Q: Methionine recurs throughout this site on CusF, a copper and silver efflux protein. The binder is a nanobody, and both chains are numbered sequentially.

Target: MRRLRPVAMAIVALGLATSLAGGQEATSGIFAGHGRVEAVAPGTGALTIVHDDIEGFMPAMEMMYKVKTPDLSRDLRPGDAIDFKIDASTYTVIQVTRVLGAK

Starting binder: EVQLVESGGGLVQAGGSLRLSCAASGSTFSTSLLGWYRQAPGKQRVVVASISSRGRAFYSNSVKGRFTISRDNAKNTVYLQMNSLKPEDTAVYYCWLNDVAPNQYWGQGTQVTVSS

Structure prediction before any mutation:
């Protein structure tokens, strides 16, 4: 009993709502953040980060972000402290530096 | 193909409670981050609460202690229990899912109106 209930149309409708009122118009630009790596996705290098407030963009929370290129996260491991920059319009990490030691 | 369907919004008196539900399909729910955002009239959409795949919850300061996020992976459903509601909580509440791709997905929103 296969019903024609493709949910893809609902997702497209939700995409229209985000393009109208979503963060693209309210939030754009490059923002600096600080956090700790929770996970690095195999293959894509996408980063799950538990981060502090990202002033002007997002409060402290956990999120999964794309990386501009996979080599940005190649040497990162869960538990690493990082400073990073996010392109807010694409939820993409464009720069990341491991914070080593006590400082 | 990810679909998020919110329910449980409505009109409630200050001091009252509501429970929002969001059923998800078309995603790997158990590995996704889930959350609730809200947008009050004339304001930007802001996070209210989120919950990681392992159950770690984050709350905005304005709702901490009053709202509780939870997830039921067997039902592919995320909940927001809202207690001690205030007029300032009046907003459209959106379910949010962040999958491992990663992509962001948003529900259609459910209106919550808190009258004094």
């Amino acid at each position: 009993m296969r019903r024609l209930r493709p949910v893809a149309m609902a997702i497209v409708a939700l995409g229209l709502a985000t393009s109208l009122a979503g963060g693209q118009e309210a939030t754009s630009g490059i923002f600096a953040g600080h956090g700790r790596v929770e996970a690095v996705a195999p293959g894509t290098g996408a980063l799950t980060i538990v981060h502090d407030d990202i002033e002007g963009f997002m409060p402290a929370m956990e999120m999964m972000y794309k990386v501009k290129t996979p080599d940005l996260s190649r040497d990162l491991r869960p538990g690493d402290a990082i400073d990073f920059k996010i392109d807010a319009s694409t939820y993409t990490v464009i720069q990341v530096t491991r914070v080593l030691g006590a400082k | 193909e990810v679909q998020l369907v919110e329910s449980g919004g409505g009109l409630v008196q200050a001091g009252g409670s509501l429970r929002l539900s969001c059923a998800a399909s078309g995603s790997t729910f158990s590995t996704s981050l889930l959350g609730w955002y809200r947008q009050a009239p004339g304001k930007q959409r802001v996070v209210v609460a989120s919950i990681s795949s392992r159950g770690r919850a984050f709350y905005s300061n304005s709702v901490k202690g009053r709202f509780t996020i939870s997830r039921d992976n067997a039902k592919n459903t995320v909940y927001l229990q809202m207690n001690s509601l205030k007029p300032e909580d009046t907003a459209v509440y959106y379910c949010w899912l962040n999958d491992v791709a990663p992509n962001q997905y948003w529900g259609q929103g459910t209106q919550v109106t808190v009258s004094s």

What kind of evidence do we have?

A: Every structure and binding outcome here is a computed estimate, with nothing measured. Each round alters the reference, meaning the best binder so far.

Q: What happens to affinity with valine in place of Asn98, a CDR3 residue that touches target Met64 and hydrogen-bonds to its backbone?

A: Predicted affinity rises, making this the reference. Valine gives up the hydrogen bond but lies against target Met63 and Met64, and the pose shifts. A nonpolar side chain probably suits these greasy neighbours better.

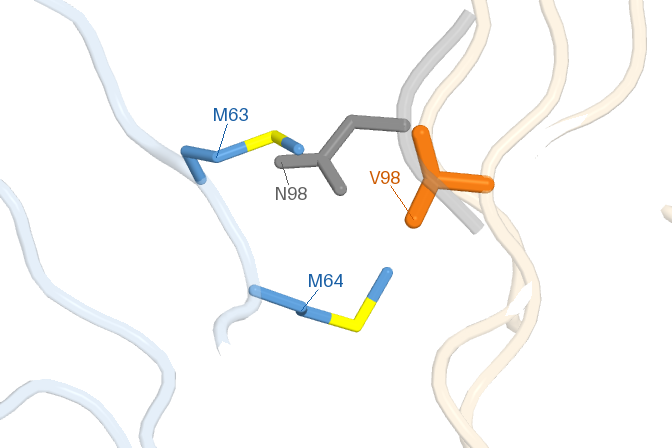
Valine in place of Asn98 by target Met63 and Met64, with the old side chain gray, the new orange and the target's residues blue. Only one of the repeated predictions is pictured each time, with dashes for its possible hydrogen bonds; the text follows the consensus of the predictions, so the two can differ.

Q: Does the interface suffer with isoleucine in place of Phe58 and aspartate in place of Tyr105? Phe58, in CDR2, covers target Pro59, Ala60 and Met61, while Tyr105 has no steady partner.

A: Yes, predicted binding suffers badly, and the reference stays. The variant cannot be placed reliably, so its contacts are unknown. Losing the Phe58 ring may matter, but either change could be responsible.

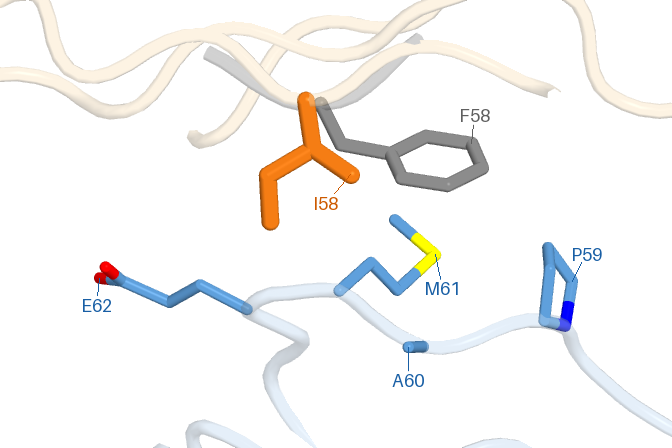
Isoleucine in place of Phe58, overlaid on the earlier pose by target Pro59 to Glu62.

Q: What's the effect of that same isoleucine plus tyrosine in place of Val98, which meets target Met63 and Met64?

A: Negative, and strongly so in the prediction. Again no trustworthy pose emerges. Tyrosine might crowd the methionines, though the isoleucine is also suspect.

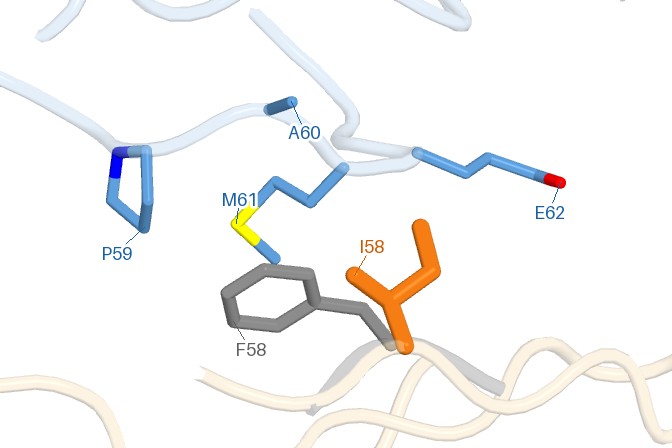
Isoleucine in place of Phe58, superimposed on the earlier pose near target Pro59 to Glu62.

Q: Could threonine in place of Leu33, a CDR1 residue resting on target Met63, cost some grip?

A: Yes, the modelled grip loosens. Threonine still reaches Met63, but the binder sits differently. A shorter, more polar side chain probably covers this patch less well.

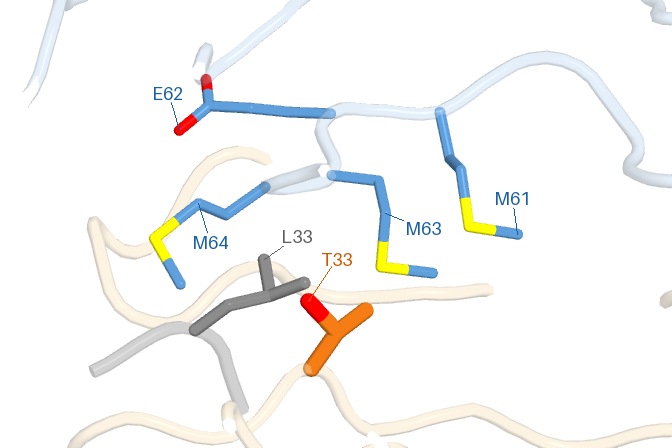
Threonine in place of Leu33, beside target Met61 to Met64.

Q: Tell me if valine in place of Thr31 and glutamate in place of Ser52 compromise binding. Thr31 grazes target Met64, and Ser52 touches target Glu62.

A: Yes, predicted binding is severely compromised, with no dependable pose. Repulsion between the new glutamate and Glu62 is plausible, although the valine's share is unknown.

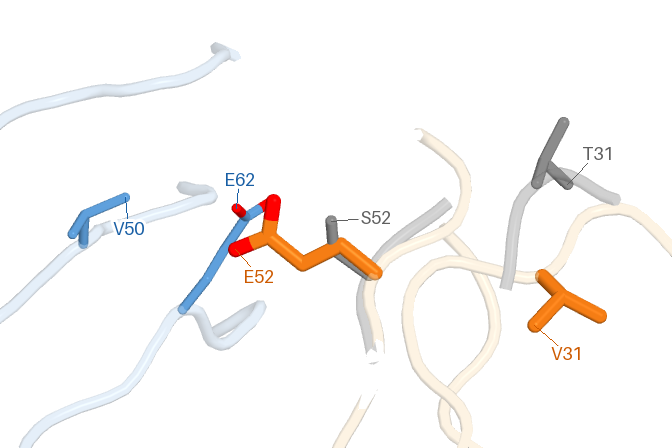
Glutamate in place of Ser52 and valine in place of Thr31, overlaid on the earlier pose with target Val50 and Glu62.

Q: Is valine in place of Arg54, with isoleucine in place of Phe58, likely to be harmful? Arg54 forms salt bridges with target Glu38 and Glu62, and Phe58 covers target Pro59 to Met61.

A: Yes, the expected harm is large, and the binder's placement is uncertain. The pair removes both a complementary charge and an aromatic surface, and either loss could count.

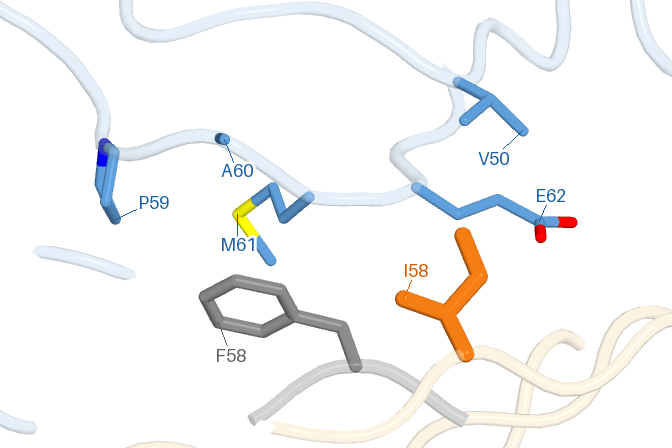
Isoleucine in place of Phe58, near target Val50 and Pro59 to Glu62.

Q: How does affinity respond to tyrosine in place of Phe58 and glycine in place of Pro102? Phe58 has those same partners, and the proline lies along target Met64, Tyr65 and Lys66.

A: Computed affinity rises, and both changes enter the reference. Tyr58 retains target Pro59 and Met61, while Gly102 only brushes the surface. In the shifted pose, binder Asn103 hydrogen-bonds to target Lys66, and binder Leu33 gains target Met61 and Met64. Glycine may let CDR3 settle more comfortably, but the credit belongs to the pair.

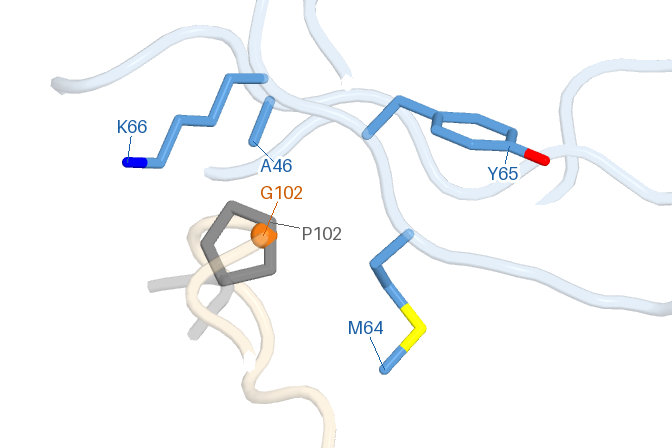
Glycine in place of Pro102, by target Ala46, Met64, Tyr65 and Lys66.

Q: Would methionine in place of Gln104, which leans on target Tyr91, damage the interface?

A: Yes, binding is predicted to suffer. Methionine touches target Met63 as well as Tyr91, but other contacts go, including binder Ser52's hydrogen bond to target Glu62. The added nonpolar contact apparently doesn't repay the rearrangement.

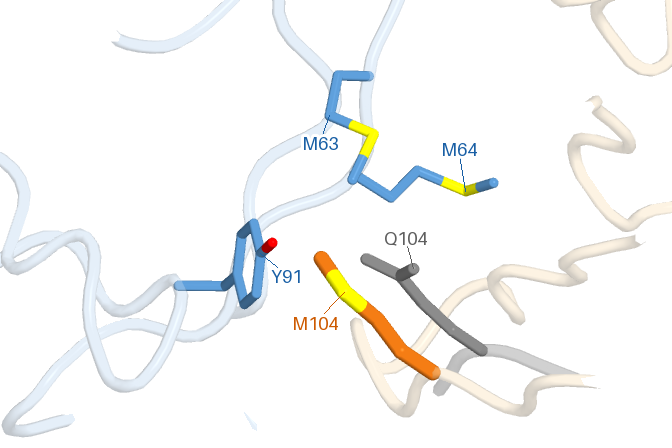
Methionine in place of Gln104, among target Met63, Met64 and Tyr91.

Q: What's the effect of asparagine in place of Thr31 and threonine in place of Val98? Thr31 skims target Met64, while Val98 sits against target Met63 and Met64.

A: Negative, as modelled. Both positions keep their partners, but binder Leu33 loses target Met64, and binder Ser52 loses its hydrogen bond. Threonine resembles valine in shape, so its hydroxyl may be unwelcome among methionines, though the asparagine could contribute.

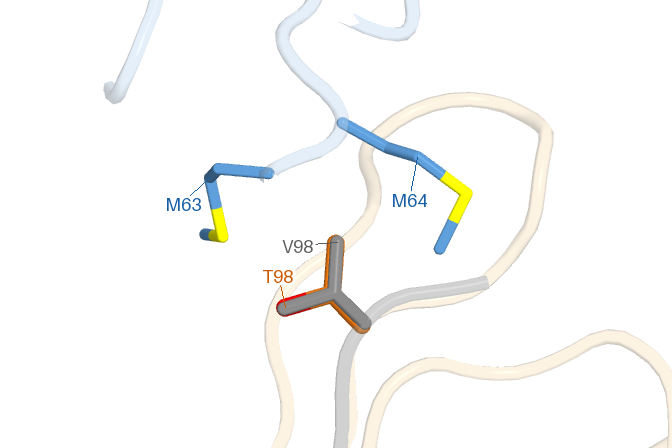
Threonine in place of Val98 by target Met63 and Met64, with the old binder overlaid on the new pose.

Q: Could the grip slip with tyrosine in place of Gly102, which lightly brushes target Ala46 and Met64 to Lys66?

A: Yes, the predicted grip loosens sharply, leaving no credible pose. Since proline and glycine are both accommodated here, the ring is probably too bulky.

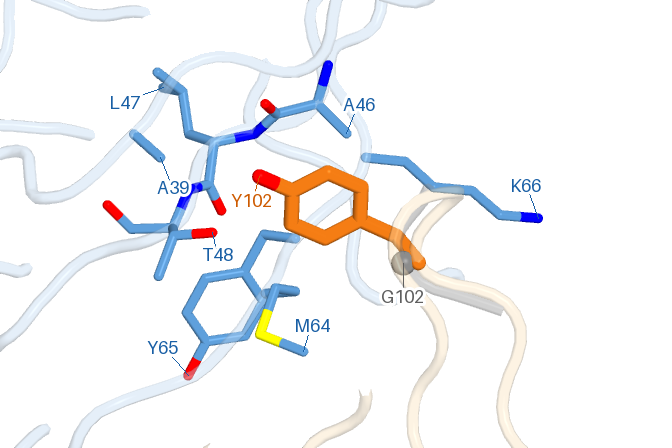
Tyrosine in place of Gly102, overlaid on the earlier pose near target Ala46 to Thr48 and Met64 to Lys66.

Q: Do arginine in place of Tyr58 and serine in place of Ala101 compromise binding? Tyr58 meets target Pro59 and Met61, and Ala101 just reaches target Thr44, Ala46 and Lys66.

A: Yes, computed binding is heavily compromised, and no pose is reliable enough to show why. A charged side chain may suit the ring's nonpolar partners poorly, but the serine cannot be cleared.

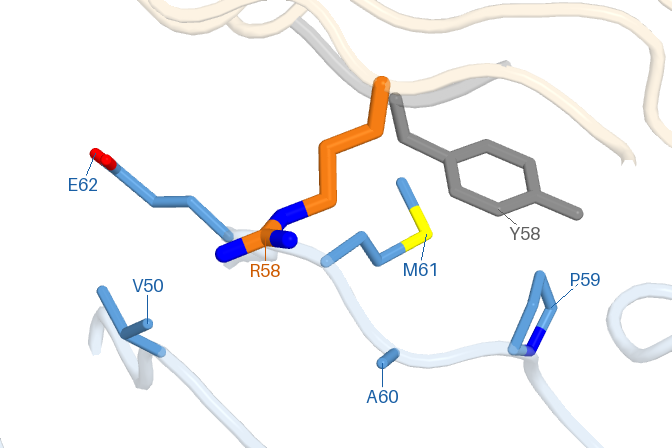
Arginine in place of Tyr58, overlaid on the earlier pose by target Val50 and Pro59 to Glu62.

Q: Is harm likely from aspartate in place of Ala101 and asparagine in place of Gln104? The alanine has those faint contacts, and the glutamine rests on target Tyr91.

A: No, a benefit is predicted, and both join the reference. Asp101 hydrogen-bonds to target Thr44. Asn104 stays on Tyr91, which now also hydrogen-bonds with binder Tyr37 and touches binder Trp106. The shorter amide may let these framework residues approach while aspartate anchors the loop, though their contributions aren't separated.

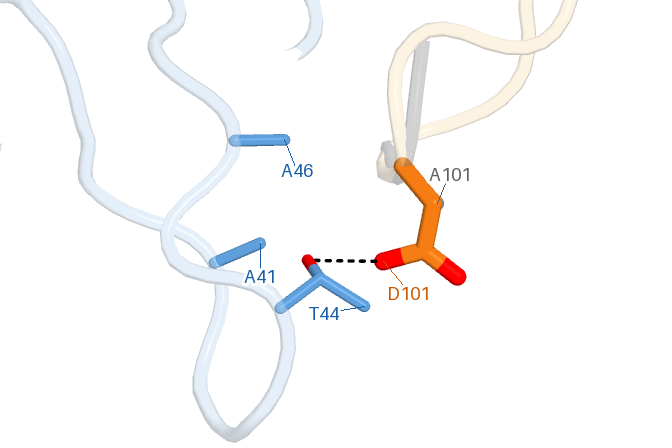
Aspartate in place of Ala101, near target Ala41, Thr44 and Ala46.

Q: What happens to affinity with leucine in place of Asn104, against target Tyr91?

A: Modelled affinity falls. Leucine keeps that contact, but binder Tyr37 and Trp106 both lose theirs with Tyr91. It seems to disturb the arrangement around the ring.

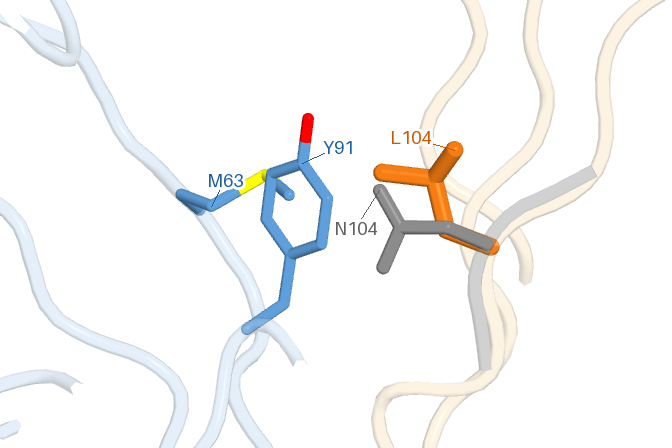
Leucine in place of Asn104, by target Met63 and Tyr91.

Q: Do histidine in place of Tyr58 and proline in place of Gly102 damage the interface? Tyr58 now spans target Ala60 to Glu62, and Gly102 skims target Ala46 and Met64 to Lys66.

A: Yes, binding is expected to suffer. Histidine keeps the same partners and proline presses on Met64 to Lys66, but binder Asp101 loses its hydrogen bond to target Thr44. A stiffer loop could explain the decline, as could the smaller ring.

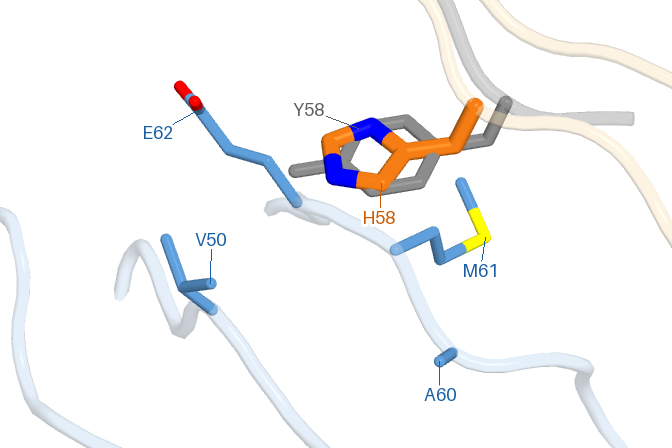
Histidine in place of Tyr58, beside target Val50 and Ala60 to Glu62.

Q: What does glycine in place of Asn104, the neighbour of target Tyr91, mean for binding?

A: Negative, by a wide predicted margin. Glycine makes no lasting contact and the pose shifts, parting binder Tyr37 from Tyr91 and binder Trp96 from target Met58. A side chain here probably helps seat the wider interface.

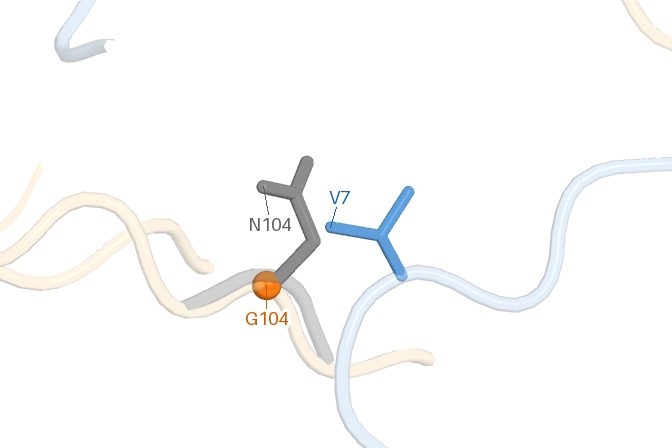
Glycine in place of Asn104, with target Val7 and the old binder overlaid on the new pose.

Q: Could threonine in place of Leu33 and aspartate in place of Asn104 cost grip? Leu33 now touches target Met61, Met63 and Met64, and Asn104 touches target Tyr91.

A: Yes, the computed grip loosens greatly. Aspartate hydrogen-bonds to Tyr91, but the pose shifts, binder Trp106 leaves that ring, and threonine scarcely reaches target Glu62 and Met63. Lost methionine coverage probably contributes, since this threonine is also unfavorable alone.

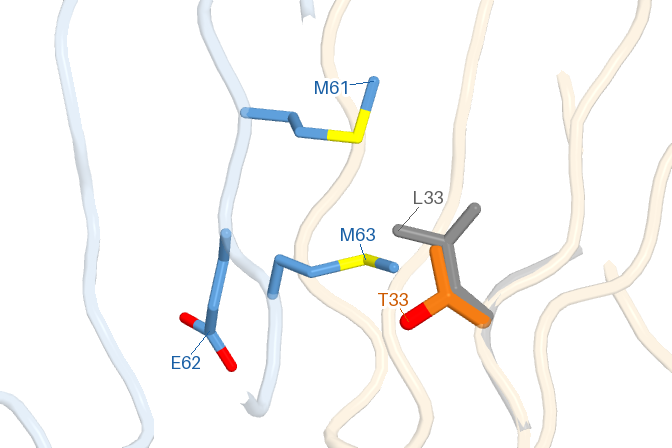
Threonine in place of Leu33 by target Met61 to Met63, with the old binder overlaid on the new pose.

Q: Tell me if binding is compromised by tyrosine in place of Asp99, which grazes target Met64, with aspartate again in place of Asn104 beside target Tyr91.

A: Yes, severely, according to the prediction. The binder adopts another pose, with Tyr99 lacking a steady partner and Asp104 on target Met64. A charge at 104 may be unsuitable, but that change isn't isolated.

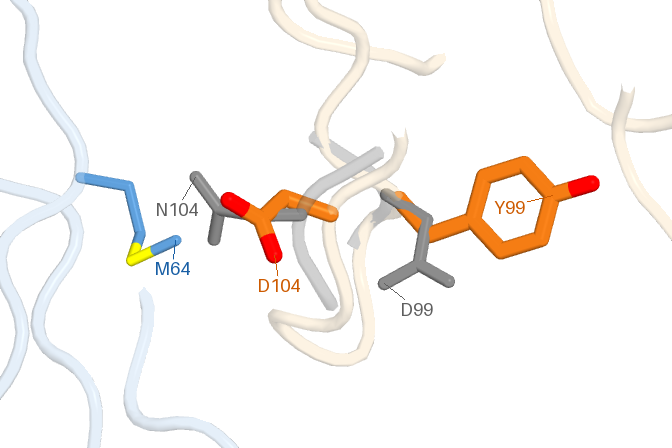
Aspartate in place of Asn104 and tyrosine in place of Asp99, with target Met64 and the old binder overlaid on the new pose.

Q: Are tyrosine in place of Leu33 and phenylalanine in place of Tyr58 likely to be harmful? Leu33 covers target Met61, Met63 and Met64, and Tyr58 covers target Ala60 to Glu62.

A: No, they are predicted to be about neutral, so the reference stands. Tyr33 touches target Thr48 and Glu62 to Met64, hydrogen-bonding to Glu62, while Phe58 retains Met61 and Glu62. Both positions apparently still supply enough nonpolar surface.

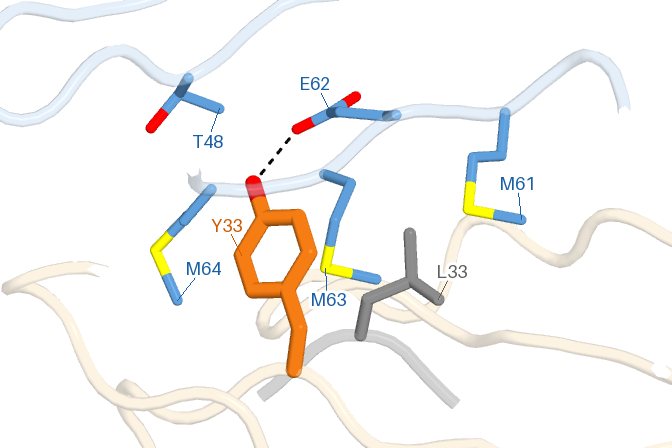
Tyrosine in place of Leu33, near target Thr48 and Met61 to Met64.

Q: What happens to affinity with threonine in place of Ser52, which touches target Glu62?

A: Predicted affinity holds roughly steady, and the reference keeps serine. Threonine makes the same contact, suggesting room for an extra methyl group but little use for it.

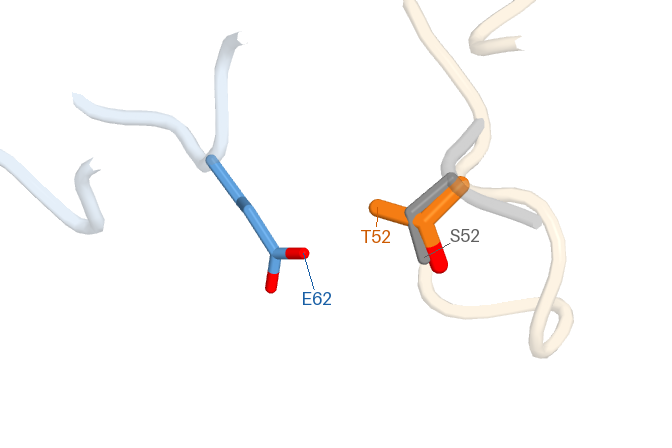
Threonine in place of Ser52 by target Glu62, with the old binder overlaid on the new pose.

Q: Which design comes out best overall?

A: The one carrying Tyr58, Val98, Asp101, Gly102 and Asn104. It is predicted to bind far better than the start, with a confidently modelled interface.

Its sequence: EVQLVESGGGLVQAGGSLRLSCAASGSTFSTSLLGWYRQAPGKQRVVVASISSRGRAYYSNSVKGRFTISRDNAKNTVYLQMNSLKPEDTAVYYCWLVDVDGNNYWGQGTQVTVSS

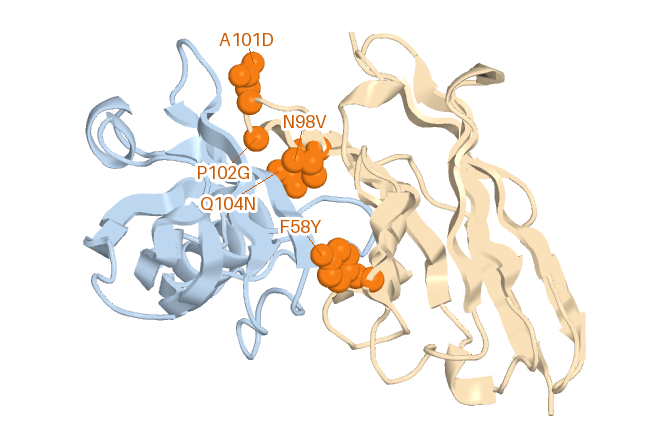
The whole final complex, with the target pale blue, the binder pale orange and the side chains that differ from the start as orange spheres.

Q: What does this target want from a binder?

A: The predictions favor nonpolar cover for target Met58, Met61, Met63 and Met64, supplied by binder Leu33, Val47, Trp96 and Val98, with tyrosine or phenylalanine at binder position 58. Around that core they favor matched polar groups: binder Arg54 with target Glu38, binder Asp101 with target Thr44, binder Asn103 with target Lys66, and serine or threonine at 52 beside target Glu62. Glycine suits binder position 102, and a neutral amide suits 104, where asparagine shares target Tyr91 with binder Tyr37 and Trp106.

Single changes argue against threonine at binder position 33, tyrosine at 102, and methionine, leucine or glycine at 104. Paired changes warn, less certainly, against isoleucine, arginine or histidine at 58, threonine or tyrosine at 98, and acidic side chains at 52 or 104.